Minibinder design against urease accessory protein UreE

The target was urease accessory protein UreE from Aphanocapsa feldmannii.

Target sequence: MVDPPTEVPTLLTRRFAAADPCSPRAVVLELSLTAQERTRLRGHHRSRCGRDLILQLPRGGELRAGDWLADADGDCWVRVCAAAECLLQVTARDPLTLLQAAYHLGNRHVPLQISVDRLLLCEDSVLAAMLLARGLELTRVEGPFDPEAGAYGGKGHGRHP

Starting binder sequence: SGEEEEELREMERIQAWLKREFRELKARGGSARAVRRHRRVMRMPAEAVEEQRRRVARLRAQQ

Predicted complex (target, then binder):
């Protein structure tokens, strides 16, 4: 396995889902991205080990944790990982209260990770105050964030006019 | 068309950054292998950038 020169940026132009039959090859790097960063298919980032990576990916949906990126020649493969983010965990004793919170947060176009027993959202003091006023329990946590698909596009804005 | 224009601006920013990095690599005496690799990377899908410019121009003309 021959690594590309570390002083040269890597141009990543191909993408594959985690389950894609194309297997990683010679050089494997990791790229940690926040949920918002995963929505952008073009950009300049650094790998975990400090290499410059240029994303110029084909149009399509948002990147997901576990996706693979590659340069045109297949010399360098990059695994997309979910970066740790500062999040608010929202819980309630009554499941209906949690469902109502999810509805109101969704109506405000707030990206949410939804589970049967909790919601996660990015830390926000105004939203925290609103949720506390509605009787929800809040805990600050750090960890990967995987919000519902389409959260950053919003229904009212659409992906296409 | 705002989204297409924003996309073009990002592509152009990256291209400008790559050109600056190439000048720096040469100025510090980068190896022949590194210079060849960077030149290949710096070519970027030139057709893609130019295609995006044409797309933006077409969308503007439709207004």

All structures and binding outcomes described here were computed rather than measured.

Trial 1 made the substitutions E10D, L18N and A34G, and computed binding went down. In the binder's first helix, Glu10 had grazed target Arg42 and Gly43, and Leu18 had rested on target Pro9; Ala34, in the second helix, had skimmed target Glu7 and Val8. The variant could not be placed reliably. Polar asparagine may suit the proline ring poorly, and glycine tends to loosen helices.

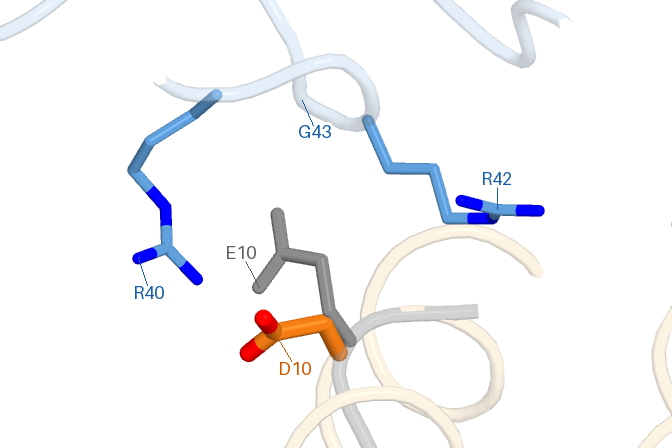
E10D with target Arg40, Arg42 and Gly43 in blue, the old side chain in gray and the new in orange, with the variant laid onto the earlier pose. Only one of the repeated predictions is pictured each time, with dashes for its possible hydrogen bonds; a bond that most other predictions lack is treated as absent in the text.

Trial 2 combined E4D, L18V and R33S, and predicted affinity decreased from that of the starting design. Binder Glu4, near the N-terminus, had formed a salt bridge with target Arg59, while Arg33 in the second helix had no lasting partner. No dependable pose emerged, but valine's shorter reach toward target Pro9 was one possible cause.

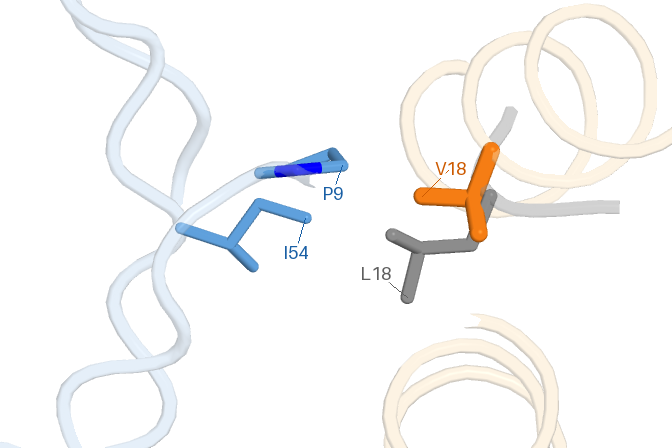
L18V with target Pro9 and Ile54.

With E4D and A16K in trial 3, computed binding went up, and both were carried into the running best. The shorter binder Asp4 only brushed target Arg59, and first-helix position 16 made no consistent contact before or after, so the contacts did not explain the gain. E4D's presence here suggested that the other substitutions had caused the loss in trial 2.

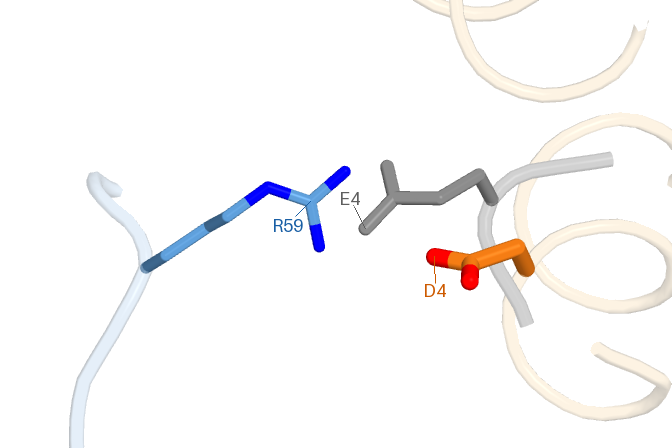
E4D with target Arg59.

Trial 4 introduced E10L and A48P, which were expected to reduce affinity sharply. Binder Glu10 had lain loosely along target Arg42, Gly43 and His44, and second-helix Ala48 near target Arg42 and Gln56. The variant's position was uncertain. Leucine removed an acid beside an arginine, and proline may have distorted the helix.

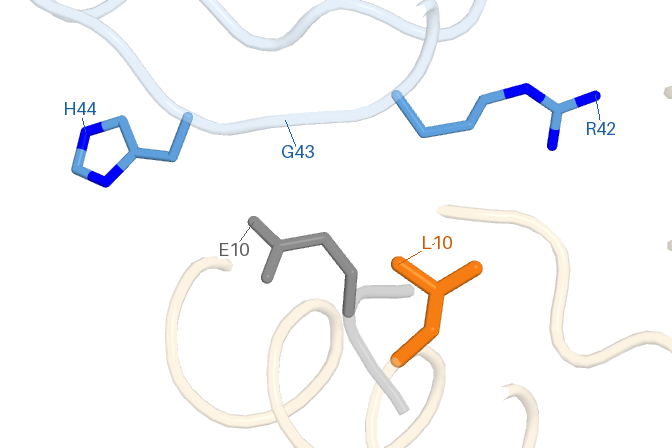
E10L with target Arg42, Gly43 and His44, the variant laid onto the earlier pose.

In trial 5, E7S, L18M and P45F decreased predicted affinity. In the first helix, binder Glu7 had formed salt bridges with target Arg42 and Arg59, whereas serine offered only a hydrogen bond to Arg42. Binder Met18 hardly reached target Pro9. Second-helix Pro45 had sat against target Leu11 and Gln56; phenylalanine met Ile54 and Gln56 instead, and binder Trp17 lost its contact with that isoleucine. Lost charge pairing and rearranged packing may both have contributed.

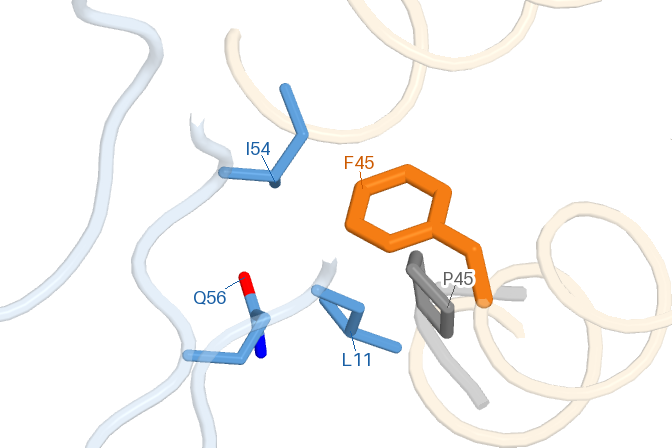
P45F with target Leu11, Ile54 and Gln56.

Trial 6 tested I14H, S31K and A34H, and computed binding went down steeply. Binder Ile14, midway along the first helix, had covered target Gly43 and Ile54. Binder Ser31, in the loop, had no regular contact, and Ala34 only grazed target Val8. No reliable pose was found. Glycine leaves a flat patch of exposed backbone, which a polar histidine might cover less well than isoleucine.

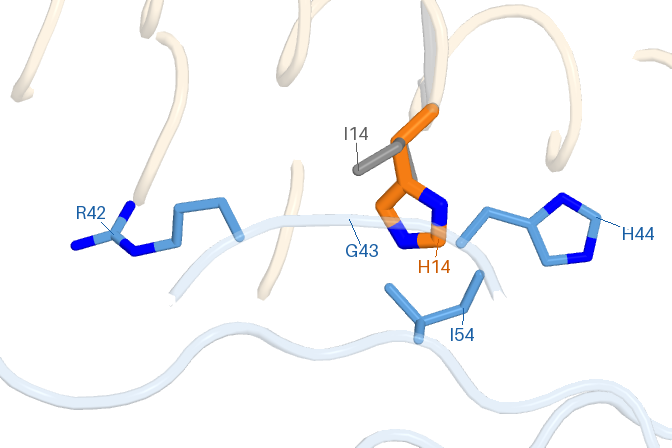
I14H with target Arg42, Gly43, His44 and Ile54, the variant laid onto the earlier pose.

I14L, V41Q and M44R followed in trial 7, with a large decrease in predicted affinity and no trustworthy pose. In the binder's second helix, Val41 had lightly touched target Val8, Pro9 and Leu11, and Met44 had leaned on target Leu11 and Thr13. Polar and charged replacements probably suited this largely hydrophobic surface badly. Leucine kept position 14 nonpolar but changed its shape, with an effect that could not be separated.

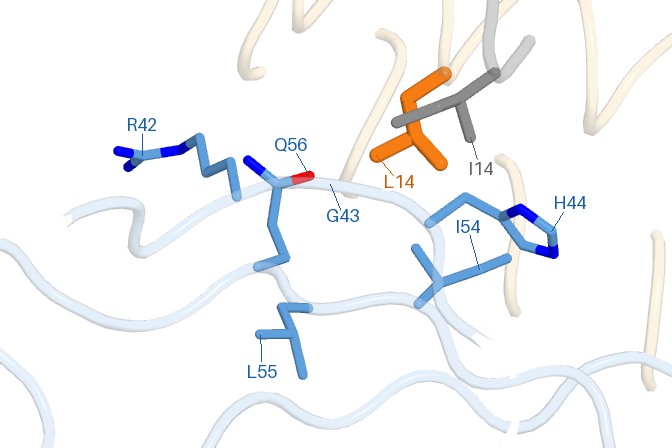
I14L with target Arg42, Gly43, His44, Ile54, Leu55 and Gln56.

Trial 8 brought together E7R, M11N and P45K, and was expected to reduce affinity greatly. The model could not settle on a pose. Arginine at binder position 7 would face target Arg42 and Arg59 with a repelling charge. First-helix Met11 had lain against target Arg42, which the shorter asparagine might miss, and binder Lys45 would bring a charge near target Leu11.

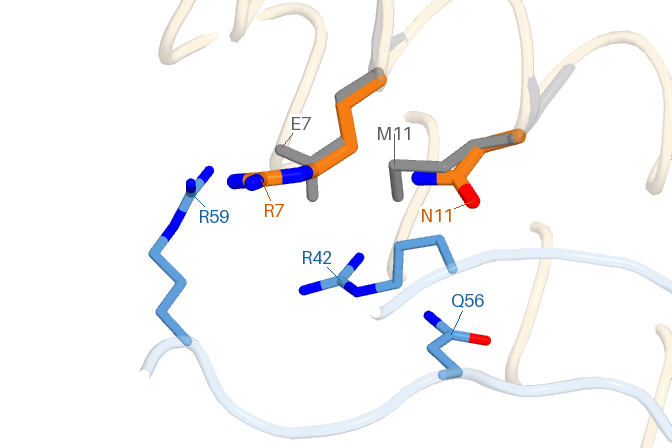
E7R and M11N with target Arg42, Gln56 and Arg59, the variant laid onto the earlier pose.

After W17L and R28N in trial 9, computed binding went far down. Binder Trp17 had spanned target Pro9, His44, Asp52 and Ile54, and Arg28, at the end of the same first helix, had made a salt bridge with target Glu7. The variant had no clear placement. Leucine probably could not replace the broad indole ring, and asparagine could not keep the charge pair.

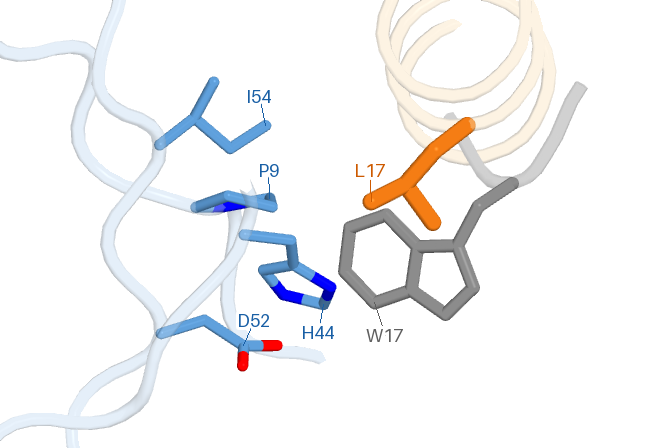
W17L with target Pro9, His44, Asp52 and Ile54.

Trial 10 paired L25P with V41F, and predicted affinity decreased markedly, leaving the pose unresolved. Binder Leu25, late in the first helix, had only skimmed target Glu7, so proline more likely disturbed the helix than removed an important contact. Phenylalanine at binder position 41 may have crowded target Val8, Pro9 and Leu11.

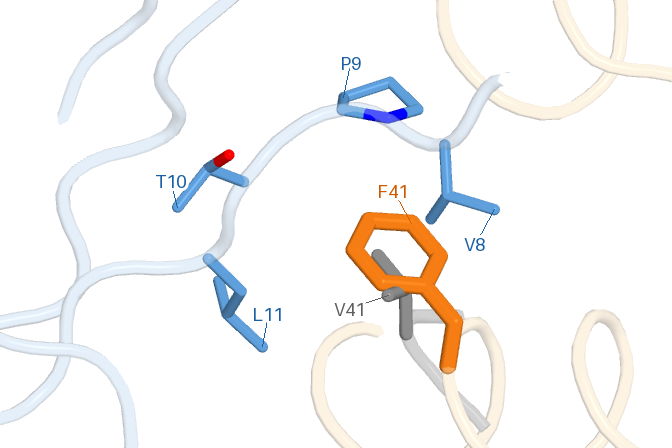
V41F with target Val8, Pro9, Thr10 and Leu11.

M11A, W17Q and R37E, in trial 11, were expected to reduce affinity by a wide margin. No convincing complex was modelled. Alanine shortened the binder side chain lying on target Arg42, and glutamate reversed the charge of second-helix Arg37, which had rested on target Val8. As in trial 9, the binder also lost its tryptophan, a plausible shared cause.

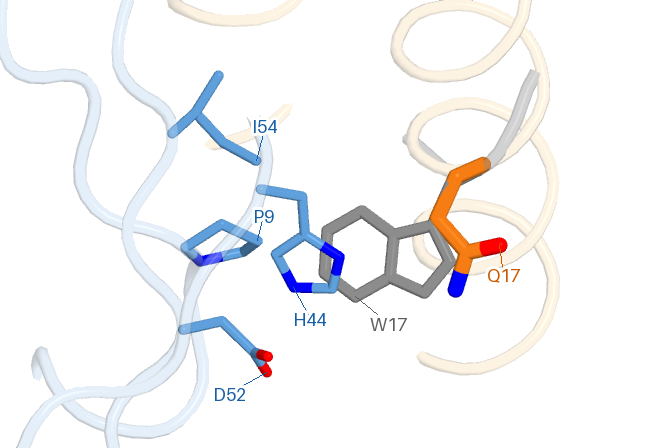
W17Q with target Pro9, His44, Asp52 and Ile54, the variant laid onto the earlier pose.

Trial 12 made E7D, P45L and A48Q, and predicted affinity increased greatly; all three joined the running best. Binder Asp7 stayed against target Arg42 but gave up glutamate's salt bridges. Leu45 lay on target Gln56, no longer on Leu11, and Gln48 just reached Gln56. Elsewhere, binder Met11 gained contact with target Gln56 and Leu18 with target Ile54, although binder Glu21 came near the like-charged target Asp52. Replacing proline may have regularized the second helix and let the binder seat better, but other replacements there had brought no gain, and no substitution could be credited individually.

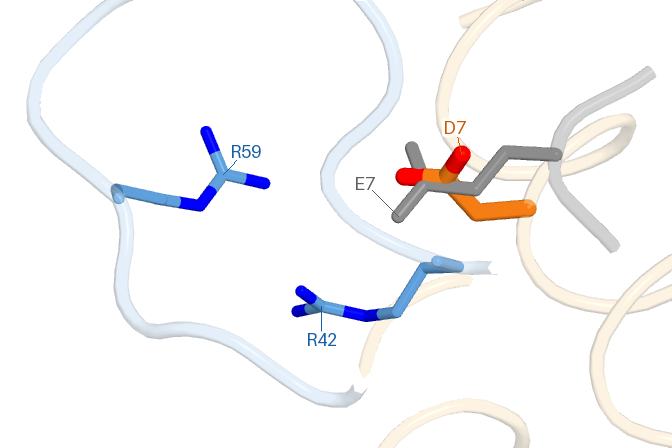
E7D with target Arg42 and Arg59.

With E10K and L25I in trial 13, computed binding went down sharply. In the new running best, binder Glu10 had pressed against target Arg42 and Gly43, and Leu25 against target Glu7. The variant adopted a different pose, with Lys10 on target Val2 and Ile25 lacking a steady partner. Repulsion between lysine and target Arg42 may have encouraged the move.

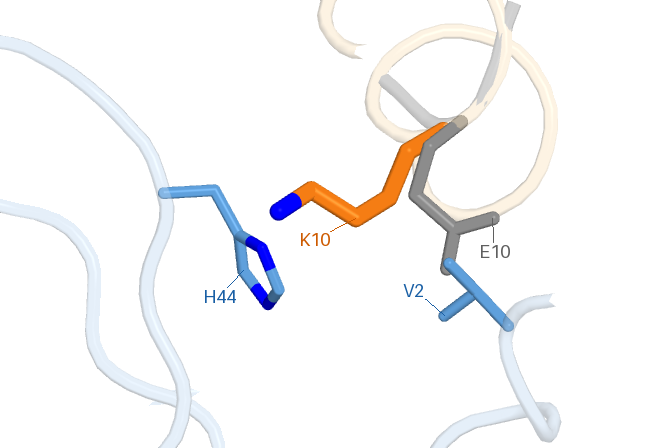
E10K with target Val2 and His44, the old binder laid onto the new pose.

Trial 14 used E10H, A34K and R40W, giving a large decrease in predicted affinity and no dependable pose. Binder Ala34 had sat against target Glu7, and binder Arg40, in the second helix, had formed a salt bridge with target Asp73 that tryptophan could not make. Every variant lacking binder Glu10 had fared worse, even with aspartate, suggesting that both length and charge mattered, though it was never changed alone.

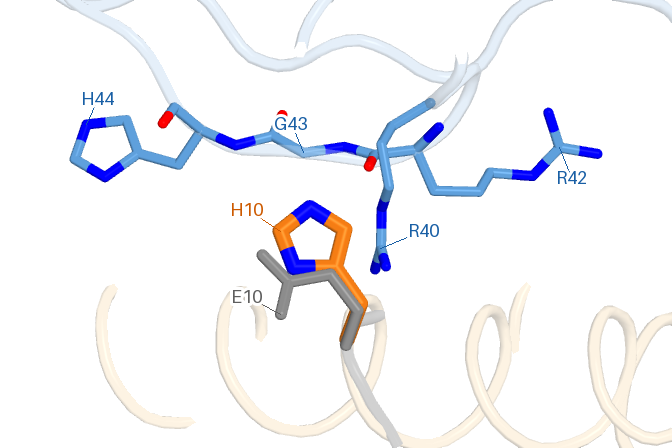
E10H with target Arg40, Arg42, Gly43 and His44, the variant laid onto the earlier pose.

R37D, H38Y and L45T left computed binding about level in trial 15, and were not kept. Binder Asp37 held on to target Val8 but lost Pro5. Next to it, His38 had lain on target Pro9, and tyrosine covered Val8 too. Binder Thr45 only brushed target Leu11 and Gln56, while Gln48 closed in on Gln56. Gains and losses may have cancelled. The tolerated acid at position 37 also pointed toward the other substitutions in trial 11.

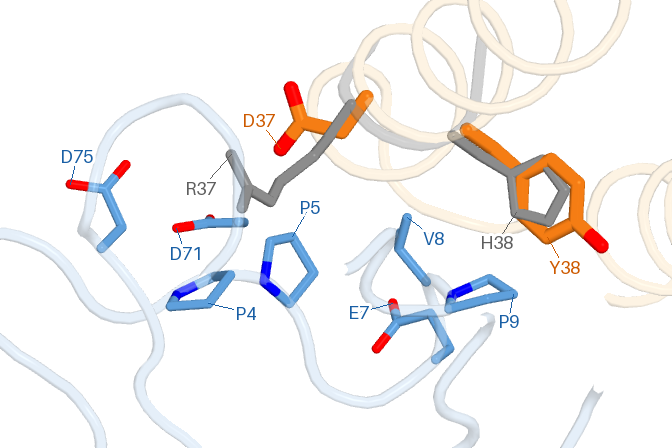
R37D and H38Y with target Pro4, Pro5, Glu7, Val8, Pro9, Asp71 and Asp75.

Trial 16 tried A34L and H38F, and predicted affinity was essentially unchanged, so the running best stood. Binder Leu34 touched target Glu7 and Val8 only lightly, where alanine had sat snugly on Glu7. Like tyrosine, Phe38 lay across target Val8 and Pro9, suggesting that this surface accepted several flat rings without clearly preferring one.

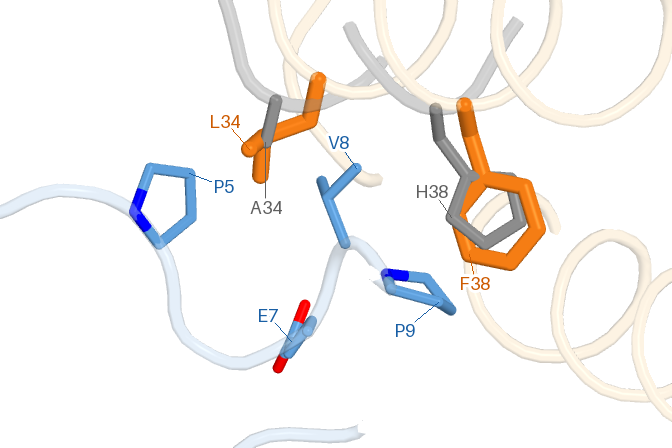
H38F and A34L with target Pro5, Glu7, Val8 and Pro9.

The best design overall came from trial 12 and carried E4D, E7D, A16K, P45L and A48Q. Its predicted affinity was far above that of the start, and its interface was modelled with confidence.

Final binder sequence: SGEDEEDLREMERIQKWLKREFRELKARGGSARAVRRHRRVMRMLAEQVEEQRRRVARLRAQQ

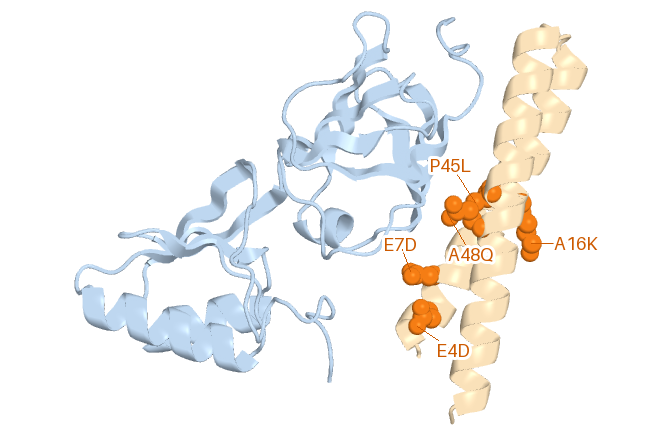
The whole final complex, with the target in pale blue, the binder in pale orange and side chains that differ from the start as orange spheres.

The predictions favored a nonpolar core of binder Met11, Ile14, Trp17 and Leu18 over target Pro9, Arg42, Gly43, His44, Ile54 and Gln56, with a broad aromatic ring at position 17. They favored acids facing the target's arginines: in the final model, binder Asp4 paired with Arg59 and Glu6 with target Arg40, while Asp7 and Glu10 lay against Arg42. On the binder's second helix, they favored keeping Val41 and Met44 by the target's hydrophobic stretch and Arg40 opposite target Asp73, with Leu45 and Gln48 near target Gln56. Positions 37 and 38 appeared more flexible, the latter accepting each ring tried.

Since substitutions always came in groups, these preferences remained inferences. The predictions argued against positive charge at binder positions 7 and 10, smaller or polar side chains in the core, polar or bulky replacements for Val41, and new prolines within either helix.